The target is S-adenosylmethionine decarboxylase proenzyme from Nitrososphaerota.

Target sequence: MRGGSRAGHPVSNSKGLGRHLIVELFGCDPGILSDPNLLDEILTEAALYSGATIVGRYREKFGGGGGVSAIVVIKESHISIHTWPELGYAALDIYTCGESVDPWKAYEFIVGKLEPANVGAFEIIRGLNVERYMRMSLQAQEEKIRGG

Starting minibinder, 93 residues: DLYVYSPAFALNLGAVVKEVVAKIKANPGKDYYISDAQIGNYTIDIDVEVDGDDYDFKMIIKDDDGEIVAYADAYYNDKVNIIKIGPPDPDDQ

Predicted structure:
């Protein structure tokens, strides 16, 4: 039974600028991984499902092996995938900003379409403490110009 | 501490999750709370909820002064290993 036990503090609403999912997809169908138009459609649908606003799309098939790079640029950042059909492997990253976009919904959609045998995923906070570091950098820049 | 939010730390935490699952599988039916797991100088408090082959981890990451510097969640099964790391709740003082 899953529930609130003693150590049950969930990963919370962070005050960073964005959420970045780094996803490893293993054992995917080579046919899907080698199809740039299908991958572009999958990423587009995933972006919409996550609540994102699409601003650009690009895909390209590389080499004789048929690996694909696809990216959907969203107002909130991007979703991109690189595939190795011969290995059944895809490297996926989902970077979203703003509270209205849920990168895990994009994740769910993509995993559902690619049907990997195994998945590893990490969520990393981007832009944590950026205001503090910005102030430190501006102070160092001012001293460099003045004391030069 | 920015290191605990790095991909390197997340990978190490993923390895800890795998080790804990292996111990649970070897010793089923116990309460799964661990207070002395370590990554470098960081101490990890781990609470695991088990439902069949699904493992839900809630983790508290403390520095060598005992201060909470991050929280982490993990979800593990025979197909998936997901790690999320975030700061202490902004509503905590």
């Amino acid at each position: 039974m899953r529930g609130g036990s003693r150590a049950g503090h969930p990963v919370s609403n962070s005050k960073g600028l964005g959420r970045h999912l780094i996803v490893e997809l293993f054992g995917c169908d080579p046919g899907i991984l080698s199809d740039p138009n299908l991958l572009d459609e999958i990423l587009t649908e995933a972006a919409l499902y996550s609540g994102a606003t699409i601003v650009g799309r690009y895909r390209e098939k590389f080499g004789g092996g048929g690996g694909v790079s696809a990216i959907v640029v969203i107002k909130e950042s991007h979703i991109s995938i690189h595939t190795w059909p011969e290995l059944g492997y895809a490297a996926l990253d989902i970077y979203t900003c703003g509270e209205s976009v849920d990168p895990w919904k994009a994740y769910e959609f993509i995993v559902g379409k690619l049907e990997p045998a195994n998945v590893g995923a990490f969520e990393i906070i981007r832009g944590l403490n950026v205001e503090r570091y910005m102030r430190m950098s501006l102070q160092a820049q001012e001293e460099k110009i003045r004391g030069g | 501490d920015l290191y605990v939010y790095s991909p390197a730390f997340a990978l190490n935490l993923g390895a800890v999750v795998k080790e804990v699952v292996a111990k649970i599988k070897a010793n089923p039916g116990k309460d799964y709370y661990i207070s002395d797991a370590q990554i470098g100088n960081y101490t990890i408090d781990i609470d695991v909820e088990v439902d069949g082959d699904d493992y839900d981890f809630k983790m508290i990451i403390k520095d060598d002064d005992g201060e909470i510097v991050a929280y982490a969640d993990a979800y593990y099964n025979d197909k998936v290993n997901i790690i999320k790391i975030g700061p202490p709740d902004p509503d905590d003082q």

All structures and all changes in binding described here come from computation, and none has been measured.

Trial 1 is D73E, which appears to be neutral for predicted binding. D73 sits in the binder's fourth strand and rests against target V11. Glutamate keeps the charge and that contact, and with its extra methylene it also forms a hydrogen bond to the backbone of V11. The added bond brings no evident benefit, so the starting design remains the running best.

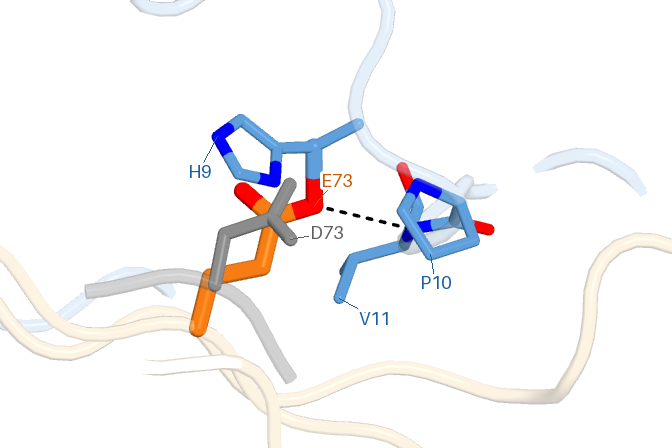
D73E beside target H9, P10 and V11, with the old side chain in gray, the new one in orange and the target's residues in blue. Each close-up shows one of several predicted models, with close polar atoms joined by dashes; a bond that most other predictions lack is treated as absent in the text.

In trial 2, the K58P variant, set against the running best, is predicted to be an equivalent binder. Position 58 is in the binder's third strand, and neither lysine nor proline holds a lasting contact with the target there. Proline lacks a backbone NH and often disturbs a strand, and the binder does settle differently on the target, but at no apparent cost. The swap is not kept.

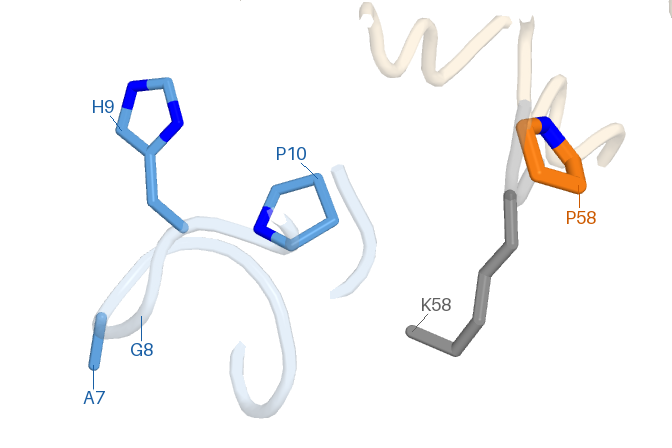
K58P, shown with target A7, G8, H9 and P10.

Trial 3 makes V80I, and the modelled binder holds the target much as the running best does. V80, in the binder's fifth strand, only grazes target Y107 and V119. Isoleucine is a carbon larger yet meets the same residues just as lightly, which suggests that the extra bulk adds no useful packing. Valine stays.

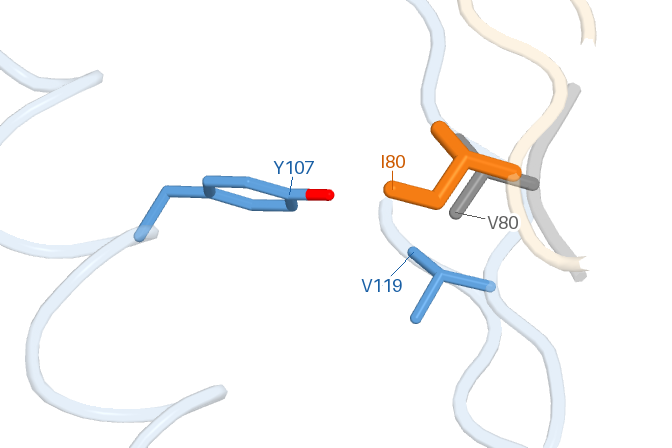
V80I, shown with target Y107 and V119.

In trial 4, D54E/N81L appears to leave the modelled binder better at binding the target. Position 54, in the third strand, has no stable target contact with either acid. Position 81, in the fifth strand, pairs through backbone hydrogen bonds with target strand residues V119 and A121, and leucine preserves these while the binder shifts position.

Leucine may suit this nonpolar stretch of the target better than asparagine does, and it generally adopts strand geometry more readily. The swaps arrive together, however, so neither can be given the credit. Both go into the new running best.

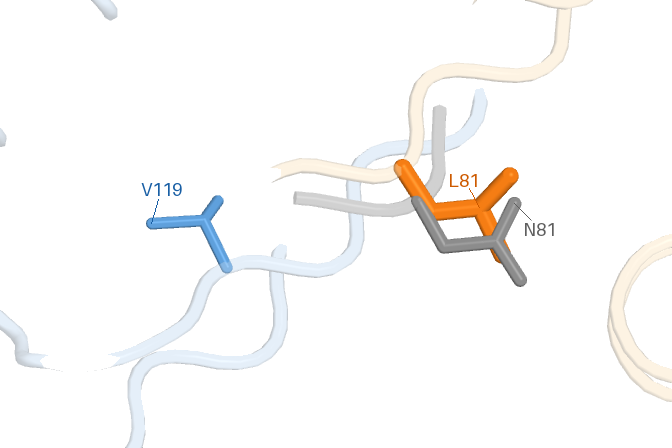
N81L, shown with target V119.

With K84R in trial 5, the binder is predicted to bind about as tightly as before. K84, in the fifth strand, lies against target V11, W104 and E123. Arginine retains those contacts and adds a hydrogen bond to the backbone of target G8. One long, positively charged side chain seems to serve as well as the other, and the running best keeps lysine.

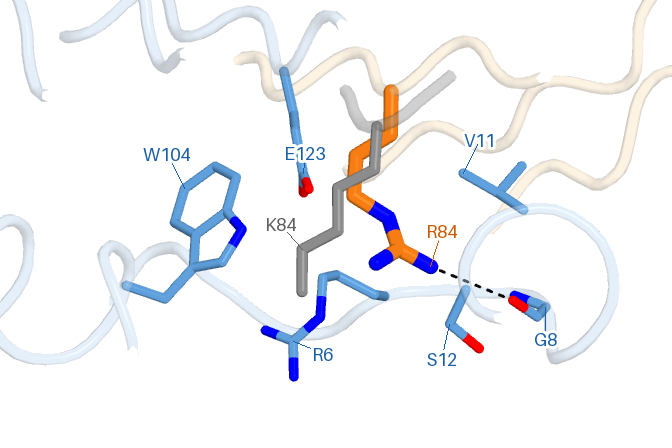
K84R among target R6, G8, V11, S12, W104 and E123.

Trial 6, D47F/L81H, appears to compromise predicted binding. Position 47, in the binder's second strand, makes no sustained contact with the target before or after, and H81 keeps the backbone bonds to target V119 and A121. The contacts therefore leave the loss unexplained. A more polar residue at 81 may fit the target's strand less well, but replacing a charge with an aromatic ring at 47 could also be responsible. Both swaps are dropped.

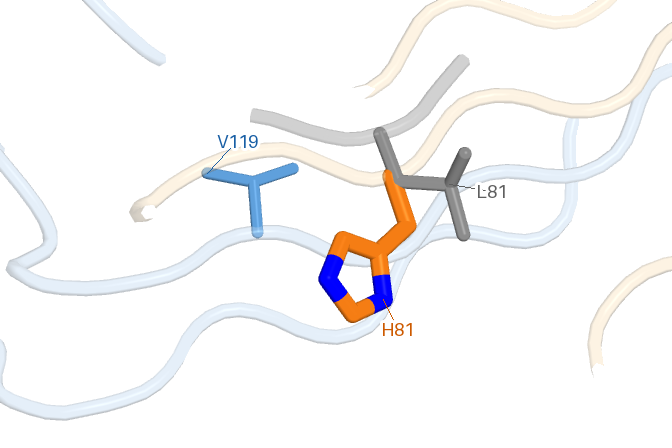
L81H, shown with target V119.

In trial 7, the Y5I/V80S variant is a weaker predicted binder than the running best. Y5, in a loop near the binder's N terminus, leans on target L128, whereas isoleucine only brushes I124, I125 and L128. At binder position 80, serine keeps a faint touch on target V119 and loses the one on Y107. The binder also moves on the target. Each swap gives up nonpolar surface beside hydrophobic target residues, so either could account for the loss. Neither is carried forward.

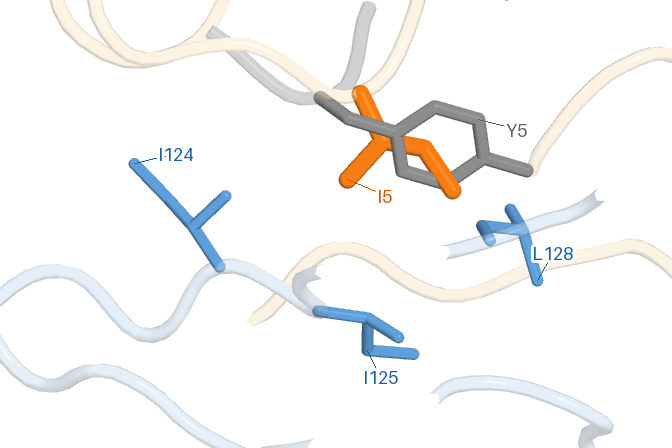
Y5I, shown with target I124, I125 and L128.

Trial 8 makes K84H, and the modelled binder holds the target more loosely. Histidine still sits against target V11, W104 and E123, and even gains a hydrogen bond to E123. Since arginine is tolerated here, a plausible reading is that the position favors length, positive charge or both. A long aliphatic stem can lie along a tryptophan while its tip complements a glutamate, and histidine is shorter and mostly uncharged. Lysine stays.

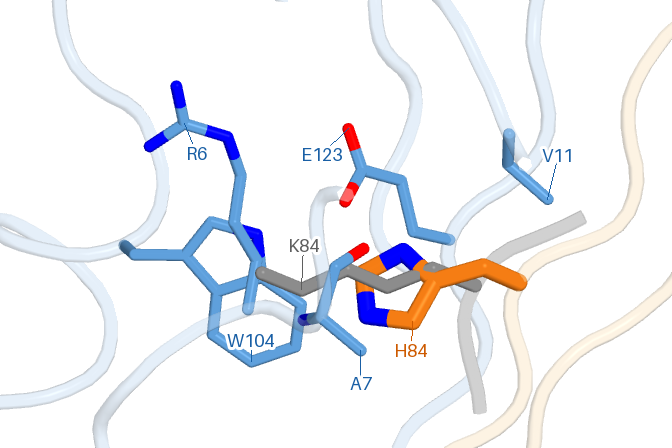
K84H among target R6, A7, V11, W104 and E123.

In trial 9, D47K appears to leave the modelled binder no better or worse at binding. The swap reverses a charge on the second strand, but neither aspartate nor lysine engages the target consistently. The sign of the charge at this position thus seems to matter little, and the running best is unchanged.

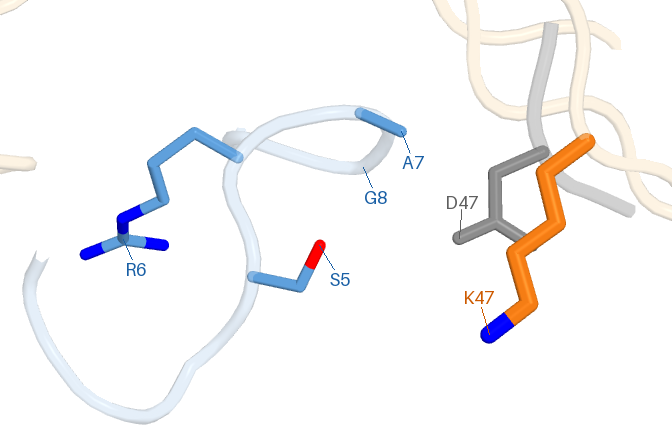
D47K, shown with target S5, R6, A7 and G8.

With D31E in trial 10, the binder is expected to bind just as tightly. This swap in the first strand lengthens an acidic side chain by one carbon, and neither version has a persistent partner on the target. A conservative change that makes and breaks no contact fits a neutral result. It is not kept.

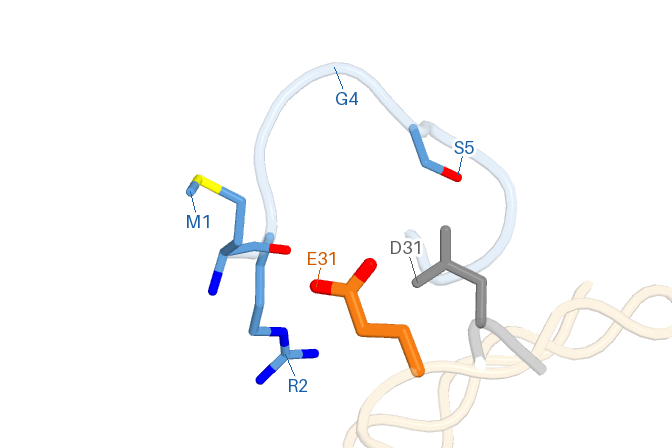
D31E, shown with target M1, R2, G4 and S5.

Trial 11, D73L, appears to have no net effect on predicted binding. In the running best, D73 only skims target H9, P10 and V11. Leucine settles against target A7, G8, H9 and V11. Elsewhere, binder E54 and D56 gain salt bridges to target R6, and binder Y75 comes to rest on that arginine too. All these partners lie in the target's N-terminal stretch, which may be too flexible to reward extra contacts. Aspartate stays.

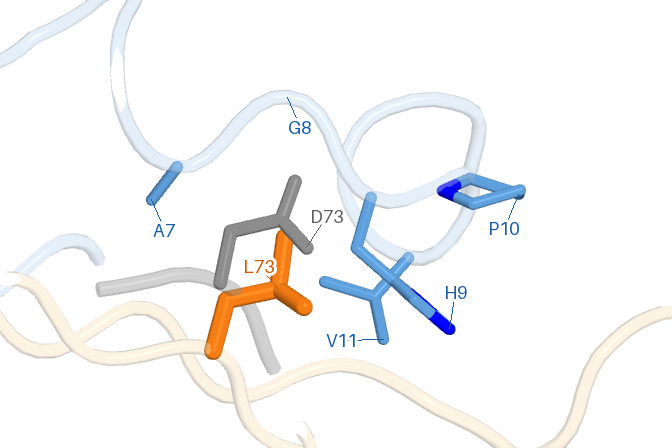
D73L beside target A7, G8, H9, P10 and V11.

In trial 12, the A10L/I83Q variant, compared with the running best, is computed to be a weaker binder. A10, in the binder's first helix, touches target F122, and leucine extends that contact to I124. In the fifth strand, Q83 keeps the backbone bonds that I83 makes to target A121 and E123, and it still meets F122.

The binder's placement changes, though both positions keep their partners. Glutamine may be a poor neighbor for the phenyl ring because of its polar amide, or leucine may crowd a space that fits alanine. The trial cannot separate the two, and both are discarded.

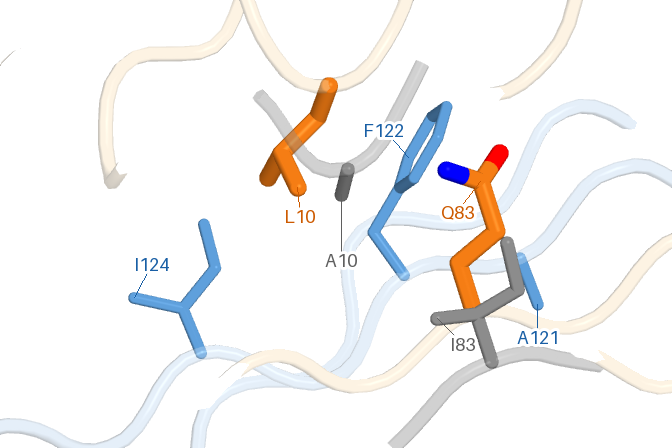
A10L/I83Q, shown with target A121, F122 and I124.

Trial 13 makes I82R, and the predicted hold on the target loosens. I82, in the fifth strand, lies against target W104. Arginine also reaches W104, but the binder repositions and its K84 loses contact with that ring. New contacts from binder Y71 to target R6 and binder L81 to target F122, along with a hydrogen bond from K84 to target N13, do not compensate. The tryptophan probably prefers a compact hydrophobic neighbor at 82, and isoleucine stays.

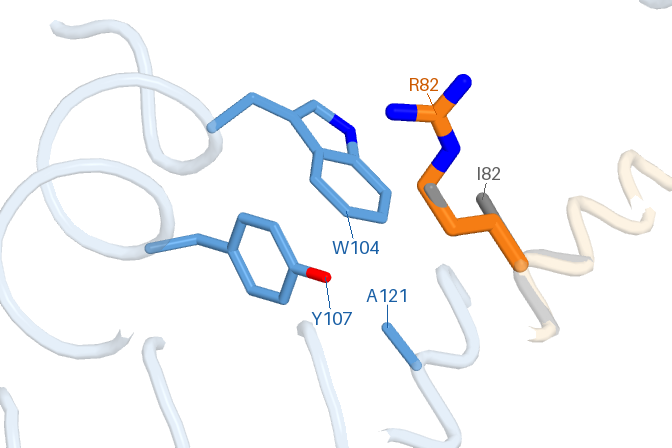
I82R, shown with target W104, Y107 and A121.

In trial 14, L11M appears to leave the modelled binder better at binding the target. Position 11, in the binder's first helix, presses on target F122 both before and after, while the binder adjusts its seat. Methionine is unbranched and flexible, and its sulfur interacts well with aromatic rings, so it may fit the same partner more closely. L11M joins the running best.

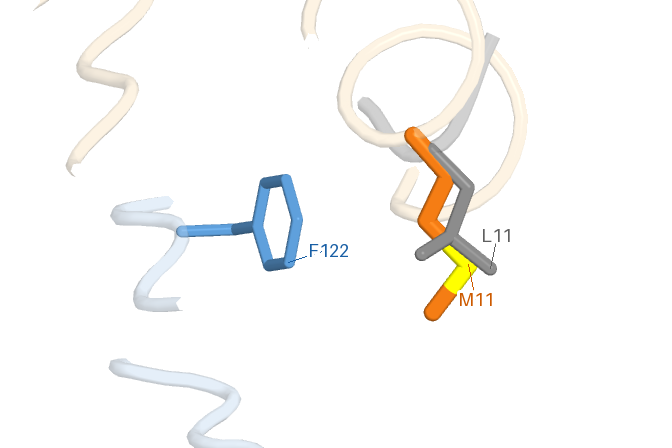
L11M, shown with target F122.

With K84R in trial 15, now alongside M11, the binder again appears to bind just as tightly in the prediction. Here lysine contacts target W104 and E123. Arginine adds packing against target R6, H9 and V11, with hydrogen bonds to H9 and the V11 backbone, but it also brings its positive charge near target R6 and R19. Repulsion may cancel the gains, or contacts with the N-terminal stretch may simply be worth little. Lysine is retained.

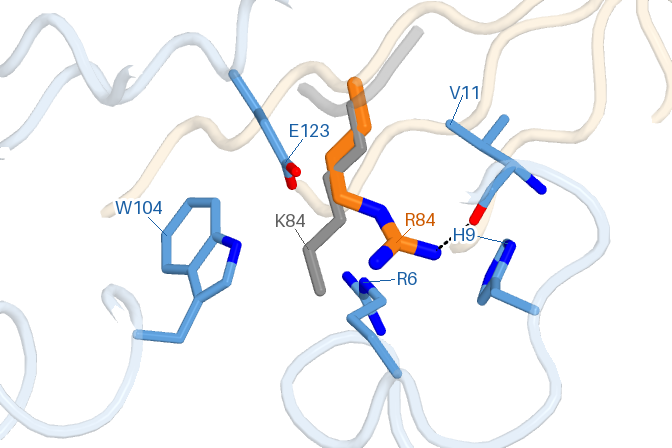
K84R among target R6, H9, V11, W104 and E123.

Trial 16, G86R, appears to boost predicted binding. G86, in the fifth strand, makes only glancing contact with target V11 and I125. Arginine has no steady partner on the target at all, and the binder shifts, so direct contacts do not explain the gain. One possibility is that replacing a flexible glycine steadies the strand that pairs with the target. G86R is carried forward.

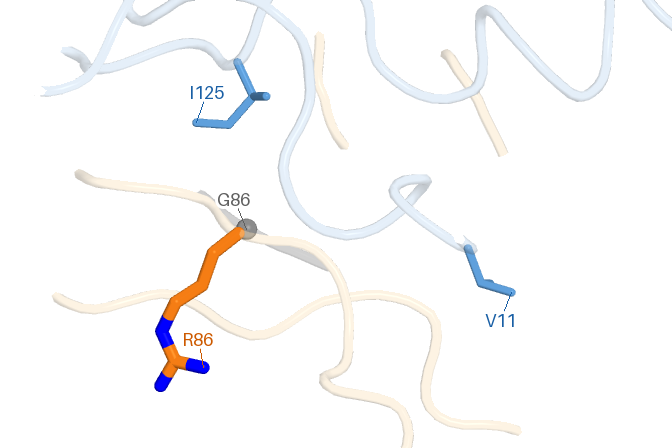
G86R, shown with target V11 and I125.

In trial 17, the I83V variant, set against the running best, is a stronger predicted binder. Valine keeps the backbone bonds to target A121 and E123 and the contact with F122, and binder L2 regains the contact with target Y133 that it has in the starting design. Valine is nonpolar and beta-branched like isoleucine but a carbon smaller, which may let the binder sit more comfortably around F122. The swap is kept.

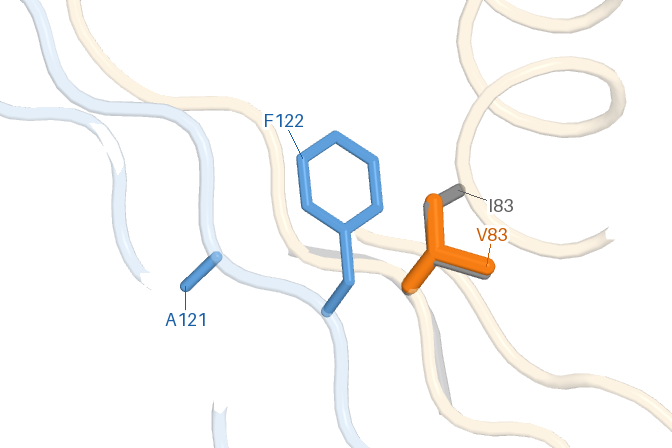
I83V, shown with target A121 and F122.

The best design overall carries L11M/D54E/N81L/I83V/G86R. It is predicted to bind far better than the starting design, and its interface is modelled with confidence.

Final sequence: DLYVYSPAFAMNLGAVVKEVVAKIKANPGKDYYISDAQIGNYTIDIDVEVDGDEYDFKMIIKDDDGEIVAYADAYYNDKVLIVKIRPPDPDDQ

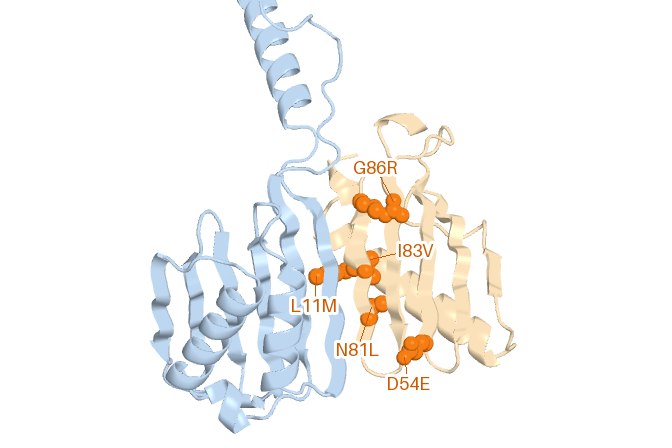
The whole final complex, with the target in pale blue, the binder in pale orange and the side chains that differ from the start as orange spheres.

Against this target, the predictions favor a binder strand that pairs with the target's strand from N118 to E123. In the final design, binder D78, K79, L81, V83 and I85 supply the backbone hydrogen bonds. Nonpolar side chains that suit a strand do well here: valine at 83, isoleucine at 82 against target W104, and leucine at 81, although its gain is never separated from D54E. Position 84 favors lysine or arginine beside target W104 and E123, and arginine is preferred to glycine at 86 for reasons the contacts do not reveal.

The predictions also favor closely fitted hydrophobic packing around target F122, provided by binder A10, M11, L81 and V83. Further along, binder P7 covers target I124, Y5 and P87 cover L128, and L2 meets Y133.

The swaps to avoid on these predictions are arginine at 82 and histidine at 84. Polar residues at 80, 81 and 83, loss of the ring at 5, and extra bulk at 10 or 47 are suspect too, though each is seen only in a double swap. Added contacts with the target's N-terminal stretch bring no predicted gain, so the more promising places to refine are the paired strand and the side chains around target F122.